Biochemist: The target is the amino acid-binding protein of an amino acid ABC transporter.

Target sequence: MMQLYRALPILLSVGLFGCGNSPTQESASTAGTSATENKDSFVSKLPDTAPVIKVATTGTMPPFSFQDDYGNMQGIDIDSIRAIGEEQGFKVEFYKETWQNMFDSVESGSRDLAISGISYKDDRAAKYGLSNSYFFNPSAVMYAKSNLNINGLGDLKGLHVAGMDGTKQVDQVKETGGYSELSTTVTTFLLFEDLVQGKVDAIVQDLPLLQYTAANHPDHKVVIVPYEDENNPSAQQVILMAKGNTKLINQVNEGIAKLKNEGTFKEIEGRWLGGNTSSETSTSETTTKQLS

Starting minibinder: MNLLDVYDELKEIVENIKKFNIEELRKYLAEVKEVLRILKELGPEGAIVEDPPFTPPYVVFLTRDTINMLTDVLMEKEVEERKKQ

Co-folded model of the target and the binder:
């Protein structure tokens, strides 16, 4: 039996470790992966001479764009831009950026495009070249109590609702009203905790993030109800490029159209969300209601 | 390793994450990465929790999510610090 360091409170000793990691912007690249990080399973079908597109992404947003334990990029957005590149004849290299630097890097031309759960917005369309939507990412409400029947934001009367601070979902709940209390927390994980502990009646967040969280917490029975439809622009995820980069914009849009027609984005969605689009139970008792 | 203690401290880090300075963020990030390494090597039989509100796989998920948050906040603060120079 390995002797486990009973280190907690390891976390209580903030200054206990004198050894710091260098505080640098981490550069993530599938083409630059060293031999010590050979767990990346993606293999391009393109020749080594194919052009390479520099992709800005946050790499901290599961299930869209995040890293595995070895630093390899993975997620819905990673698979999506790789598939577009394979279809259109370009390879991709990923570069981790903060949210703001992701936008700045595309504007400056240091990166060719950005993909990281970016919702369509009119001010973004005015400043950048946006692709057509590649992913439907609606807001949703999640609840656990069997005596509730929530079908949208209109069913929050008298309920304690929680959302993540600074999100569109909190604004949407405020605008709808009718709730008894609206509280906020800093992560979807803490939201889920408050729900399953009975501290709140319902939580609001992006549908894929709620599905991903529920799939990774199989001991709890929850219901997830999307409340935006395909006509809502904020539910459309897009790829962000420089406004004048018409060739890349057209190339990306052609890839999106073909891959949608082939069902590739639905396959990617199924891979990462683990979700039943039906009411069948897999390994958890999560139910996702269909938006009518 | 006591998974309840790990869980409680990860929650404390996340709840206060915006209050930490760059040195604290670096230290917490290194510590939580080590927790993840230990959790992955332990397996179910090495983790002892008496009647917890969660499963061991959930603590692994929380640890990964905490690493992502610490990374994101640290990068933002490092960018802000460079702008002051």
């Amino acid at each position: 039996m390995m002797q486990l360091y009973r280190a907690l409170p390891i976390l209580l000793s903030v200054g206990l470790f004198g050894c710091g990691n260098s505080p640098t912007q981490e550069s993530a690249s599938t083409a630059g992966t060293s031999a010590t990080e050979n767990k990346d399973s993606f293999v391009s079908k393109l020749p080594d001479t194919a052009p390479v597109i520099k992709v800005a992404t946050t790499g901290t947003m599961p299930p869209f764009s995040f890293q595995d334990d070895y630093g390899n990029m993975q997620g819905i957005d990673i698979d999506s831009i790789r598939a577009i590149g394979e279809e259109q004849g370009f390879k991709v290299e990923f570069y981790k950026e903060t949210w703001q630097n992701m936008f700045d890097s595309v504007e400056s031309g240091s990166r060719d495009l950005a993909i990281s759960g970016i919702s369509y917005k009119d001010d973004r369309a005015a400043k950048y070249g946006l692709s057509n939507s590649y992913f439907f990412n609606p807001s949703a409400v999640m609840y656990a109590k069997s005596n509730l029947n929530i079908n949208g934001l209109g069913d929050l009367k008298g309920l304690h609702v929680a959302g993540m601070d600074g999100t569109k979902q909190v604004d949407q709940v405020k605008e709808t009203g009718g709730y008894s209390e609206l509280s906020t927390t800093v992560t979807t994980f803490l939201l889920f905790e408050d729900l399953v502990q009975g501290k709140v009646d319902a939580i609001v967040q992006d549908l894929p993030l709620l599905q991903y969280t529920a799939a990774n917490h199989p001991d709890h029975k929850v219901v997830i109800v999307p409340y935006e439809d395909e006509n809502n622009p904020s539910a459309q995820q897009v790829i962000l490029m420089a406004k004048g980069n018409t060739k890349l914009i057209n190339q990306v849009n052609e890839g999106i159209a073909k891959l949608k027609n082939e069902g590739t984005f639905k396959e990617i969605e199924g891979r990462w969300l683990g979700g039943n689009t039906s009411s069948e139970t897999s390994t958890s008792e999560t139910t996702t209601k269909q938006l009518s | 390793m006591n998974l309840l203690d790990v869980y409680d401290e990860l929650k404390e880090i996340v709840e206060n994450i915006k209050k930490f300075n760059i040195e604290e963020l670096r230290k917490y990030l290194a510590e939580v990465k080590e927790v993840l390494r230990i959790l992955k090597e332990l397996g179910p039989e090495g983790a002892i929790v008496e009647d917890p509100p969660f499963t061991p796989p959930y603590v692994v998920f929380l640890t990964r999510d905490t690493i992502n948050m610490l990374t994101d906040v640290l990068m933002e603060k490092e960018v802000e610090e460079r702008k002051k120079q």

All structures and binding effects discussed here are predicted, not measured.

The first mutant pairs M1→D, at the binder's tip and without steady target contact, with N68→R in helix 3, where the asparagine rests on target T60. Does it bind more poorly than the start, as my colleague thinks?

Structural biologist: Yes, predicted binding declines, and no reliable bound arrangement emerges. Arginine may be too bulky beside target T60, but either substitution could be responsible.

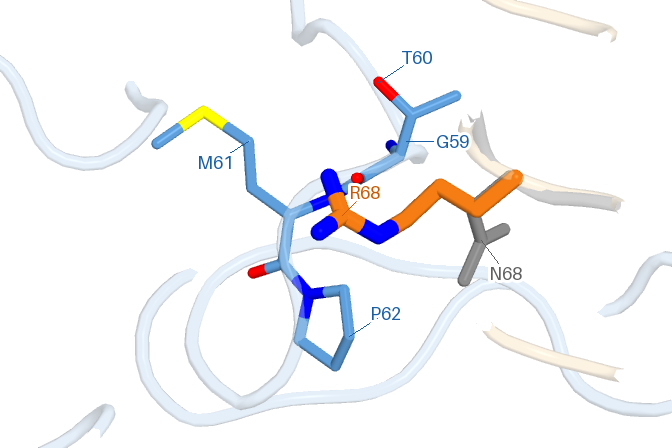
N68→R overlaid on the earlier pose, with the old side chain gray, the new one orange, and target G59, T60, M61 and P62 blue. Only one of the repeated predictions is pictured each time, with dashes for its possible hydrogen bonds; the text counts only contacts that most of the models share.

Biochemist: Binder K27, in helix 2, has no lasting target contact. Would dropping K27→E mean missing a better binder?

Structural biologist: No, computed binding is about the same, so the start remains the current lead. Glutamate finds no partner either, which may explain the tolerance. The binder shifts, losing the packing of Y58 on target E193 and of V79 on target N101.

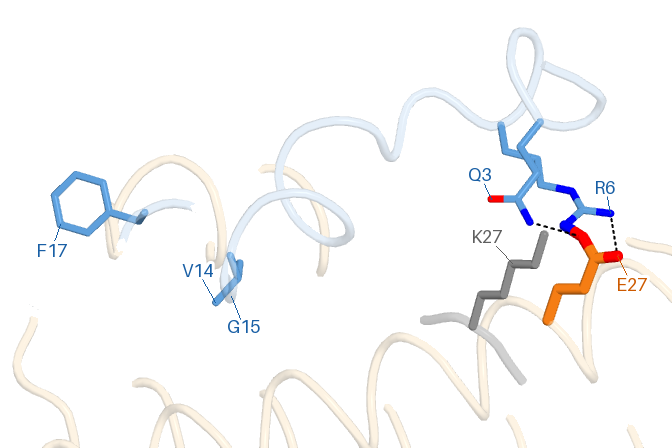
K27→E, with target Q3, R6, V14, G15 and F17.

Biochemist: Its neighbour R26 also lacks a steady target partner. With R26→Y, would binding suffer?

Structural biologist: Yes, it is predicted to suffer, and the binder's placement becomes uncertain. The contacts don't explain why.

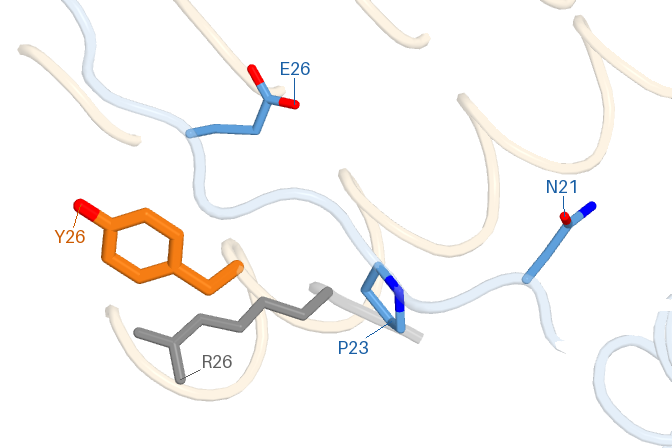
R26→Y, with target N21, P23 and E26.

Biochemist: Does R26→A, at that same position, bind more tightly or more loosely than the current lead?

Structural biologist: More loosely, by prediction, again without a dependable pose. Since large and small replacements both lose, arginine may help through its charge or by supporting the binder's fold.

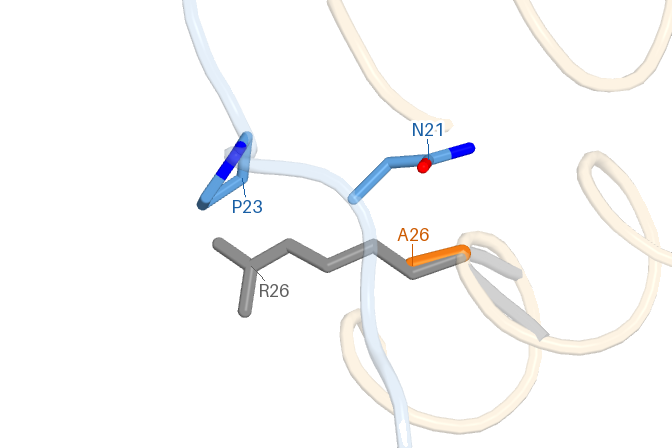
R26→A overlaid on the earlier pose, with target N21 and P23.

Biochemist: Binder Y58, in helix 3, lies against target F189, E193 and H217 and hydrogen-bonds to E193. My colleague expects Y58→K to bind more poorly. Do you agree?

Structural biologist: Yes, modelled binding weakens, and the complex is poorly defined. Lysine could in principle pair with the glutamate, but probably cannot replace the ring's broad packing surface.

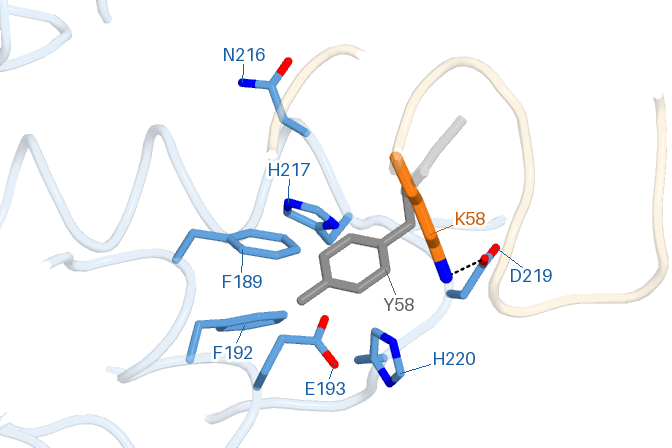
Y58→K, with target residues including F189, E193 and H217.

Biochemist: M69→Y replaces a helix 3 methionine that leans on target T187. If I skip it, do I miss a better binder?

Structural biologist: Yes, keep it. It is predicted to bind better and becomes the current lead. Tyrosine still meets target T187, and its rigid ring may cover that spot more fully. The binder also shifts, and its Y58 stops packing against target E193 but keeps the hydrogen bond.

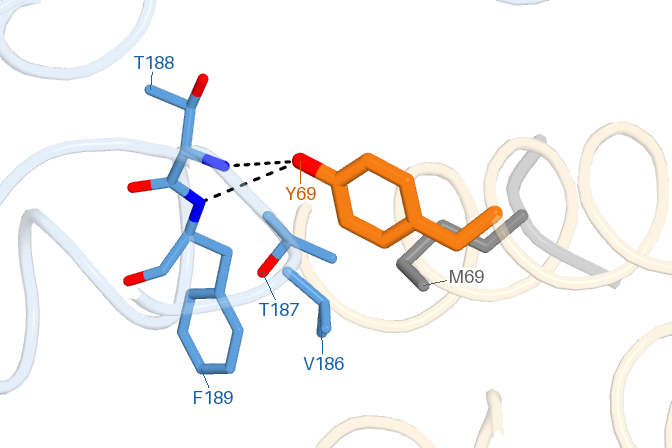
M69→Y, with target V186, T187, T188 and F189.

Biochemist: In this lead's helix 1, E9 sits against target L8 and I10, while E15 grazes target L190. Would E9→K with E15→I hurt binding?

Structural biologist: No, it is expected to hold steady, and the lead stays. In a shifted pose, K9 meets target F17 and binder E31 reaches target G15 and L16. I15 still only brushes target L190, so its hydrophobic surface probably adds little.

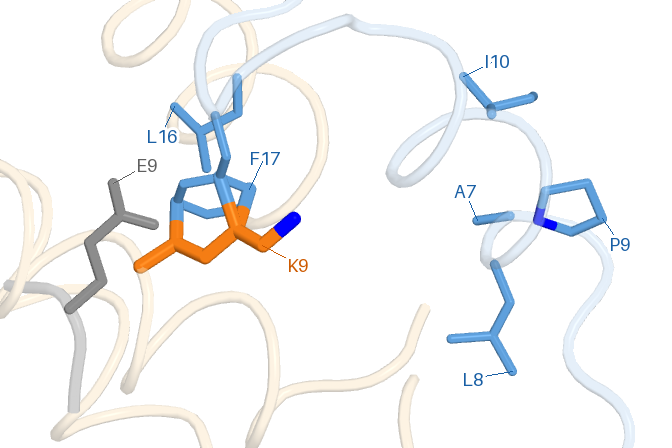
E9→K, with target residues including L8, I10 and F17.

Biochemist: Now E9→K comes with F61→W in helix 3, where the phenylalanine touches target N216 and H217. Tighter or looser?

Structural biologist: Looser, in the prediction. K9 meets target L11, and W61 meets target Y212. Binder V6 and V35 reach target F17, and binder K11 leaves target K199 and forms a salt bridge with E193, but binder Y58 loses its hydrogen bond there. The larger ring may displace helix 3, though its effect isn't isolated.

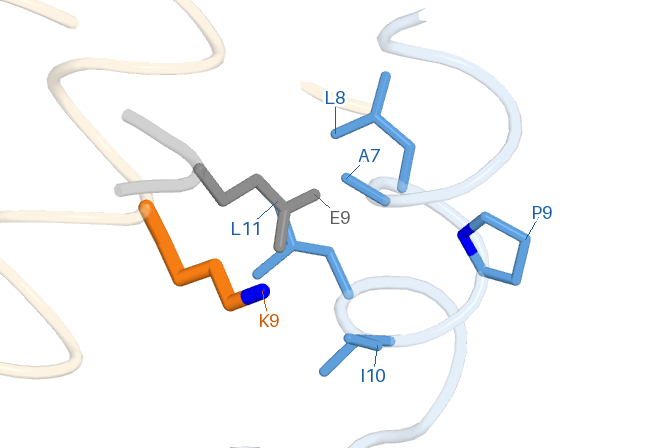
E9→K, with target A7, L8, P9, I10 and L11.

Biochemist: F61→L changes that same ring, alongside I17→L at a helix 1 position with no regular target contact. Is my colleague justified in expecting poorer binding?

Structural biologist: Yes, computed binding is far poorer, with no trustworthy pose. Losing the aromatic face may be costly, although the change at binder 17 could also disturb the fold.

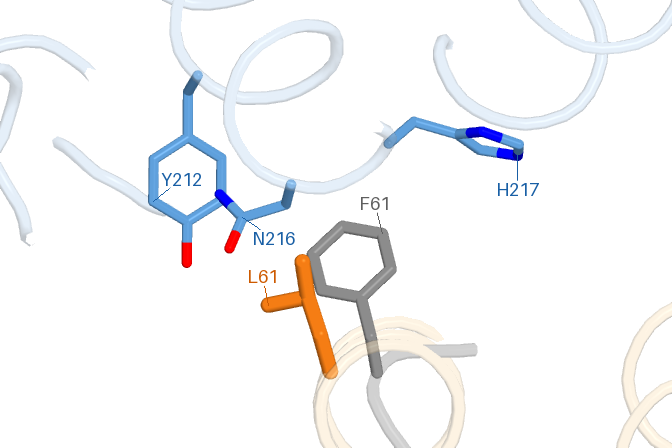
F61→L, with target Y212, N216 and H217.

Biochemist: Binder P53, in a loop, only skims target E193. Would leaving out P53→L cost me a better binder?

Structural biologist: Yes, predicted binding improves, making this the current lead. Leucine reaches target Q197, probably helped by its length or a freer backbone. As the pose adjusts, binder K11 moves away from target K199 and pairs with E193, while binder V14 loses target L190.

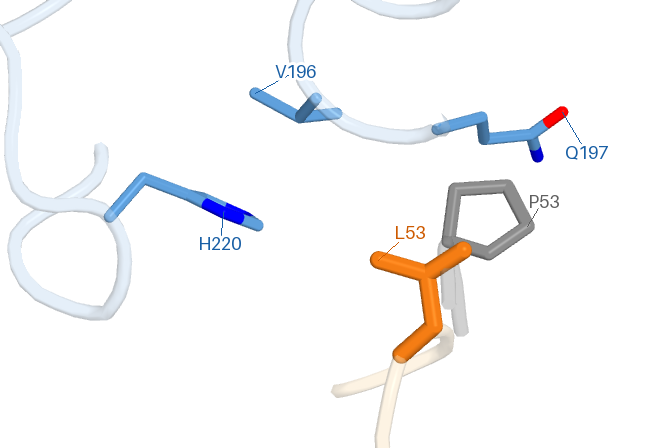
P53→L, with the old binder overlaid on the new pose beside target V196, Q197 and H220.

Biochemist: Neither binder M1 nor L42, in helix 2, consistently touches the target. Would binding suffer with M1→L and L42→F?

Structural biologist: Yes, modelled binding declines. The pose shifts, L1 just grazes target I10, and F42 finds no steady partner. These contacts offer no clear explanation.

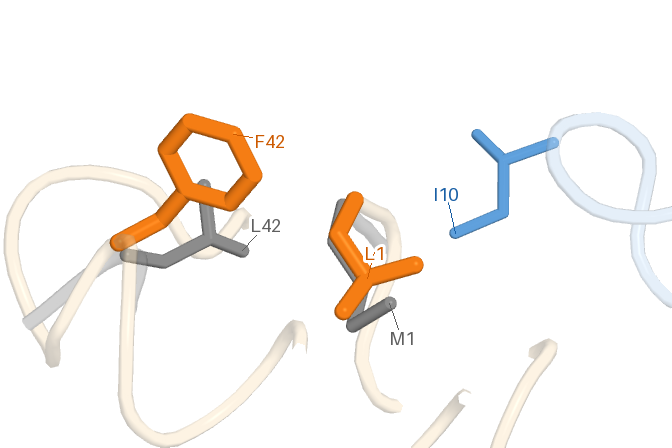
M1→L and L42→F, with the old binder overlaid on the new pose and target I10 shown.

Biochemist: L53→A shortens the loop residue now resting on target Q197. Does it bind more tightly or more loosely than the current lead?

Structural biologist: Far more loosely, by prediction. Alanine makes no steady contact, and the shifted binder puts K11 back near the like charge of target K199. That suggests leucine's reach matters, beyond simply removing proline.

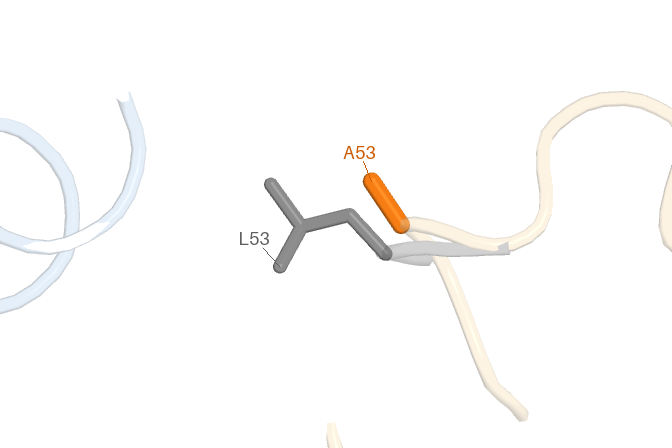
L53→A, with the old binder overlaid on the new pose and no target residue close enough to draw.

Biochemist: Binder L39, in helix 2, has no persistent target contact. My colleague thinks L39→N binds more poorly. Is that so?

Structural biologist: Yes, expected binding falls sharply, and the binder cannot be placed reliably. Interface contacts don't account for it, but a polar side chain might disrupt packing between the binder's helices.

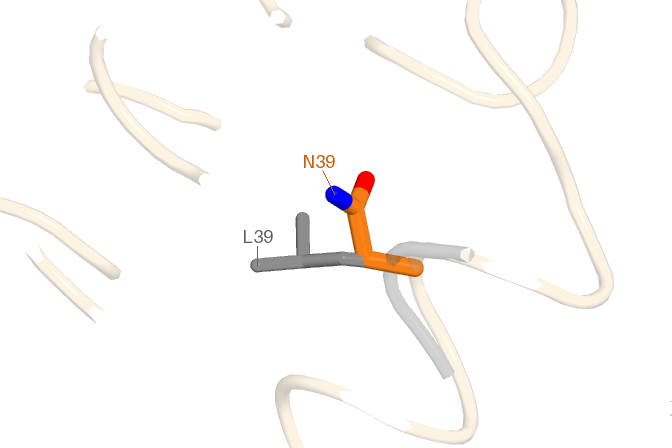
L39→N overlaid on the earlier pose, with no target residue close enough to draw.

Biochemist: Binder Y7, in helix 1, touches target F189 and E193, hydrogen-bonding to the latter. Binder L62, in helix 3, also touches F189. Would dropping Y7→H with L62→F mean missing a better binder?

Structural biologist: Yes, this mutant is predicted to bind far better and becomes the current lead. H7 keeps the hydrogen bond, while F62 spans target F189 and L190. The pose shifts, bringing binder L53 onto target V196 and binder N68 onto target P62. Meanwhile binder D65 loses its hydrogen bond to target T187 and its packing on T187 and F189, and binder K11 nears target K199. A smaller ring at 7 may make room for a larger one at 62, but neither substitution can be credited alone.

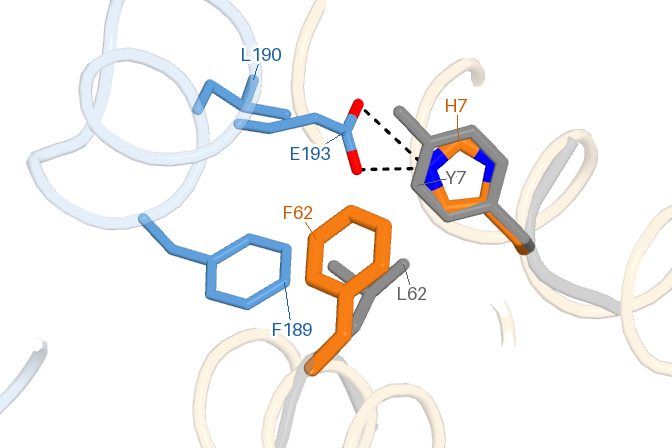
Y7→H and L62→F, with the old binder overlaid on the new pose beside target F189, L190 and E193.

Biochemist: Binder E12, in helix 1, has no stable target partner. Would E12→R harm binding?

Structural biologist: No, computed binding holds steady, so the lead is unchanged. R12 hydrogen-bonds to the backbone of target L4 and lies against target R6. Binder E9 leaves target I10 for a salt bridge with R6, and binder E9 and I13 both meet target L8. Repulsion between the arginines may offset these gains.

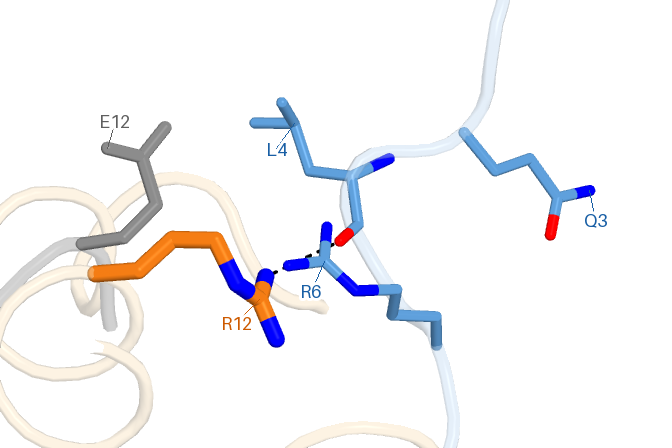
E12→R, with target Q3, L4 and R6.

Biochemist: Which design comes out best overall?

Structural biologist: The one carrying Y7→H, P53→L, L62→F and M69→Y. It is predicted to bind far better than the start, with a confidently modelled interface.

Final sequence: MNLLDVHDELKEIVENIKKFNIEELRKYLAEVKEVLRILKELGPEGAIVEDPLFTPPYVVFFTRDTINYLTDVLMEKEVEERKKQ

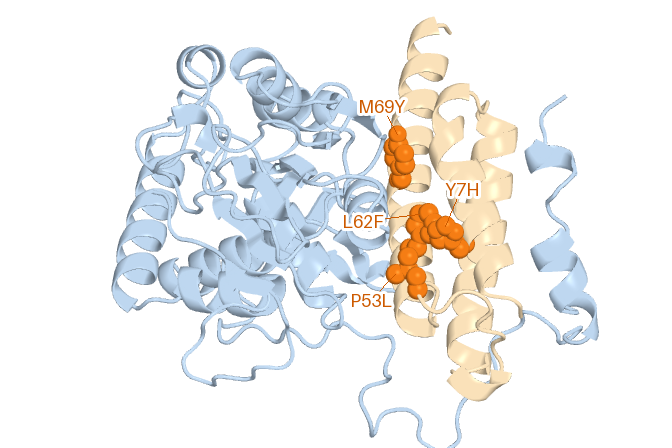
The final complex, with the target pale blue, the binder pale orange and side chains that differ from the start as orange spheres.

Biochemist: So what does this target want from a binder?

Structural biologist: The predictions favor aromatic rings around target F189. Binder Y58, F61 and F62 all meet it, with F61 extending to target Y212, N216 and H217, and Y69 covering target T187 nearby. Target E193 takes polar partners: hydrogen bonds from binder H7 and Y58, and a salt bridge from K11. Binder position 53 favors a hydrophobic side chain long enough to reach target V196 and Q197.

Further contacts, untested by substitution, join binder K40 and R64 to target D69, binder T71 and D72 to target T60, and binder M75, E76 and V79 to target T98.

The predictions argue against lysine at binder 58, alanine at 53 and, less certainly, replacing F61 or putting arginine at 68. They also favor keeping binder R26 and L39, even though neither steadily touches the target.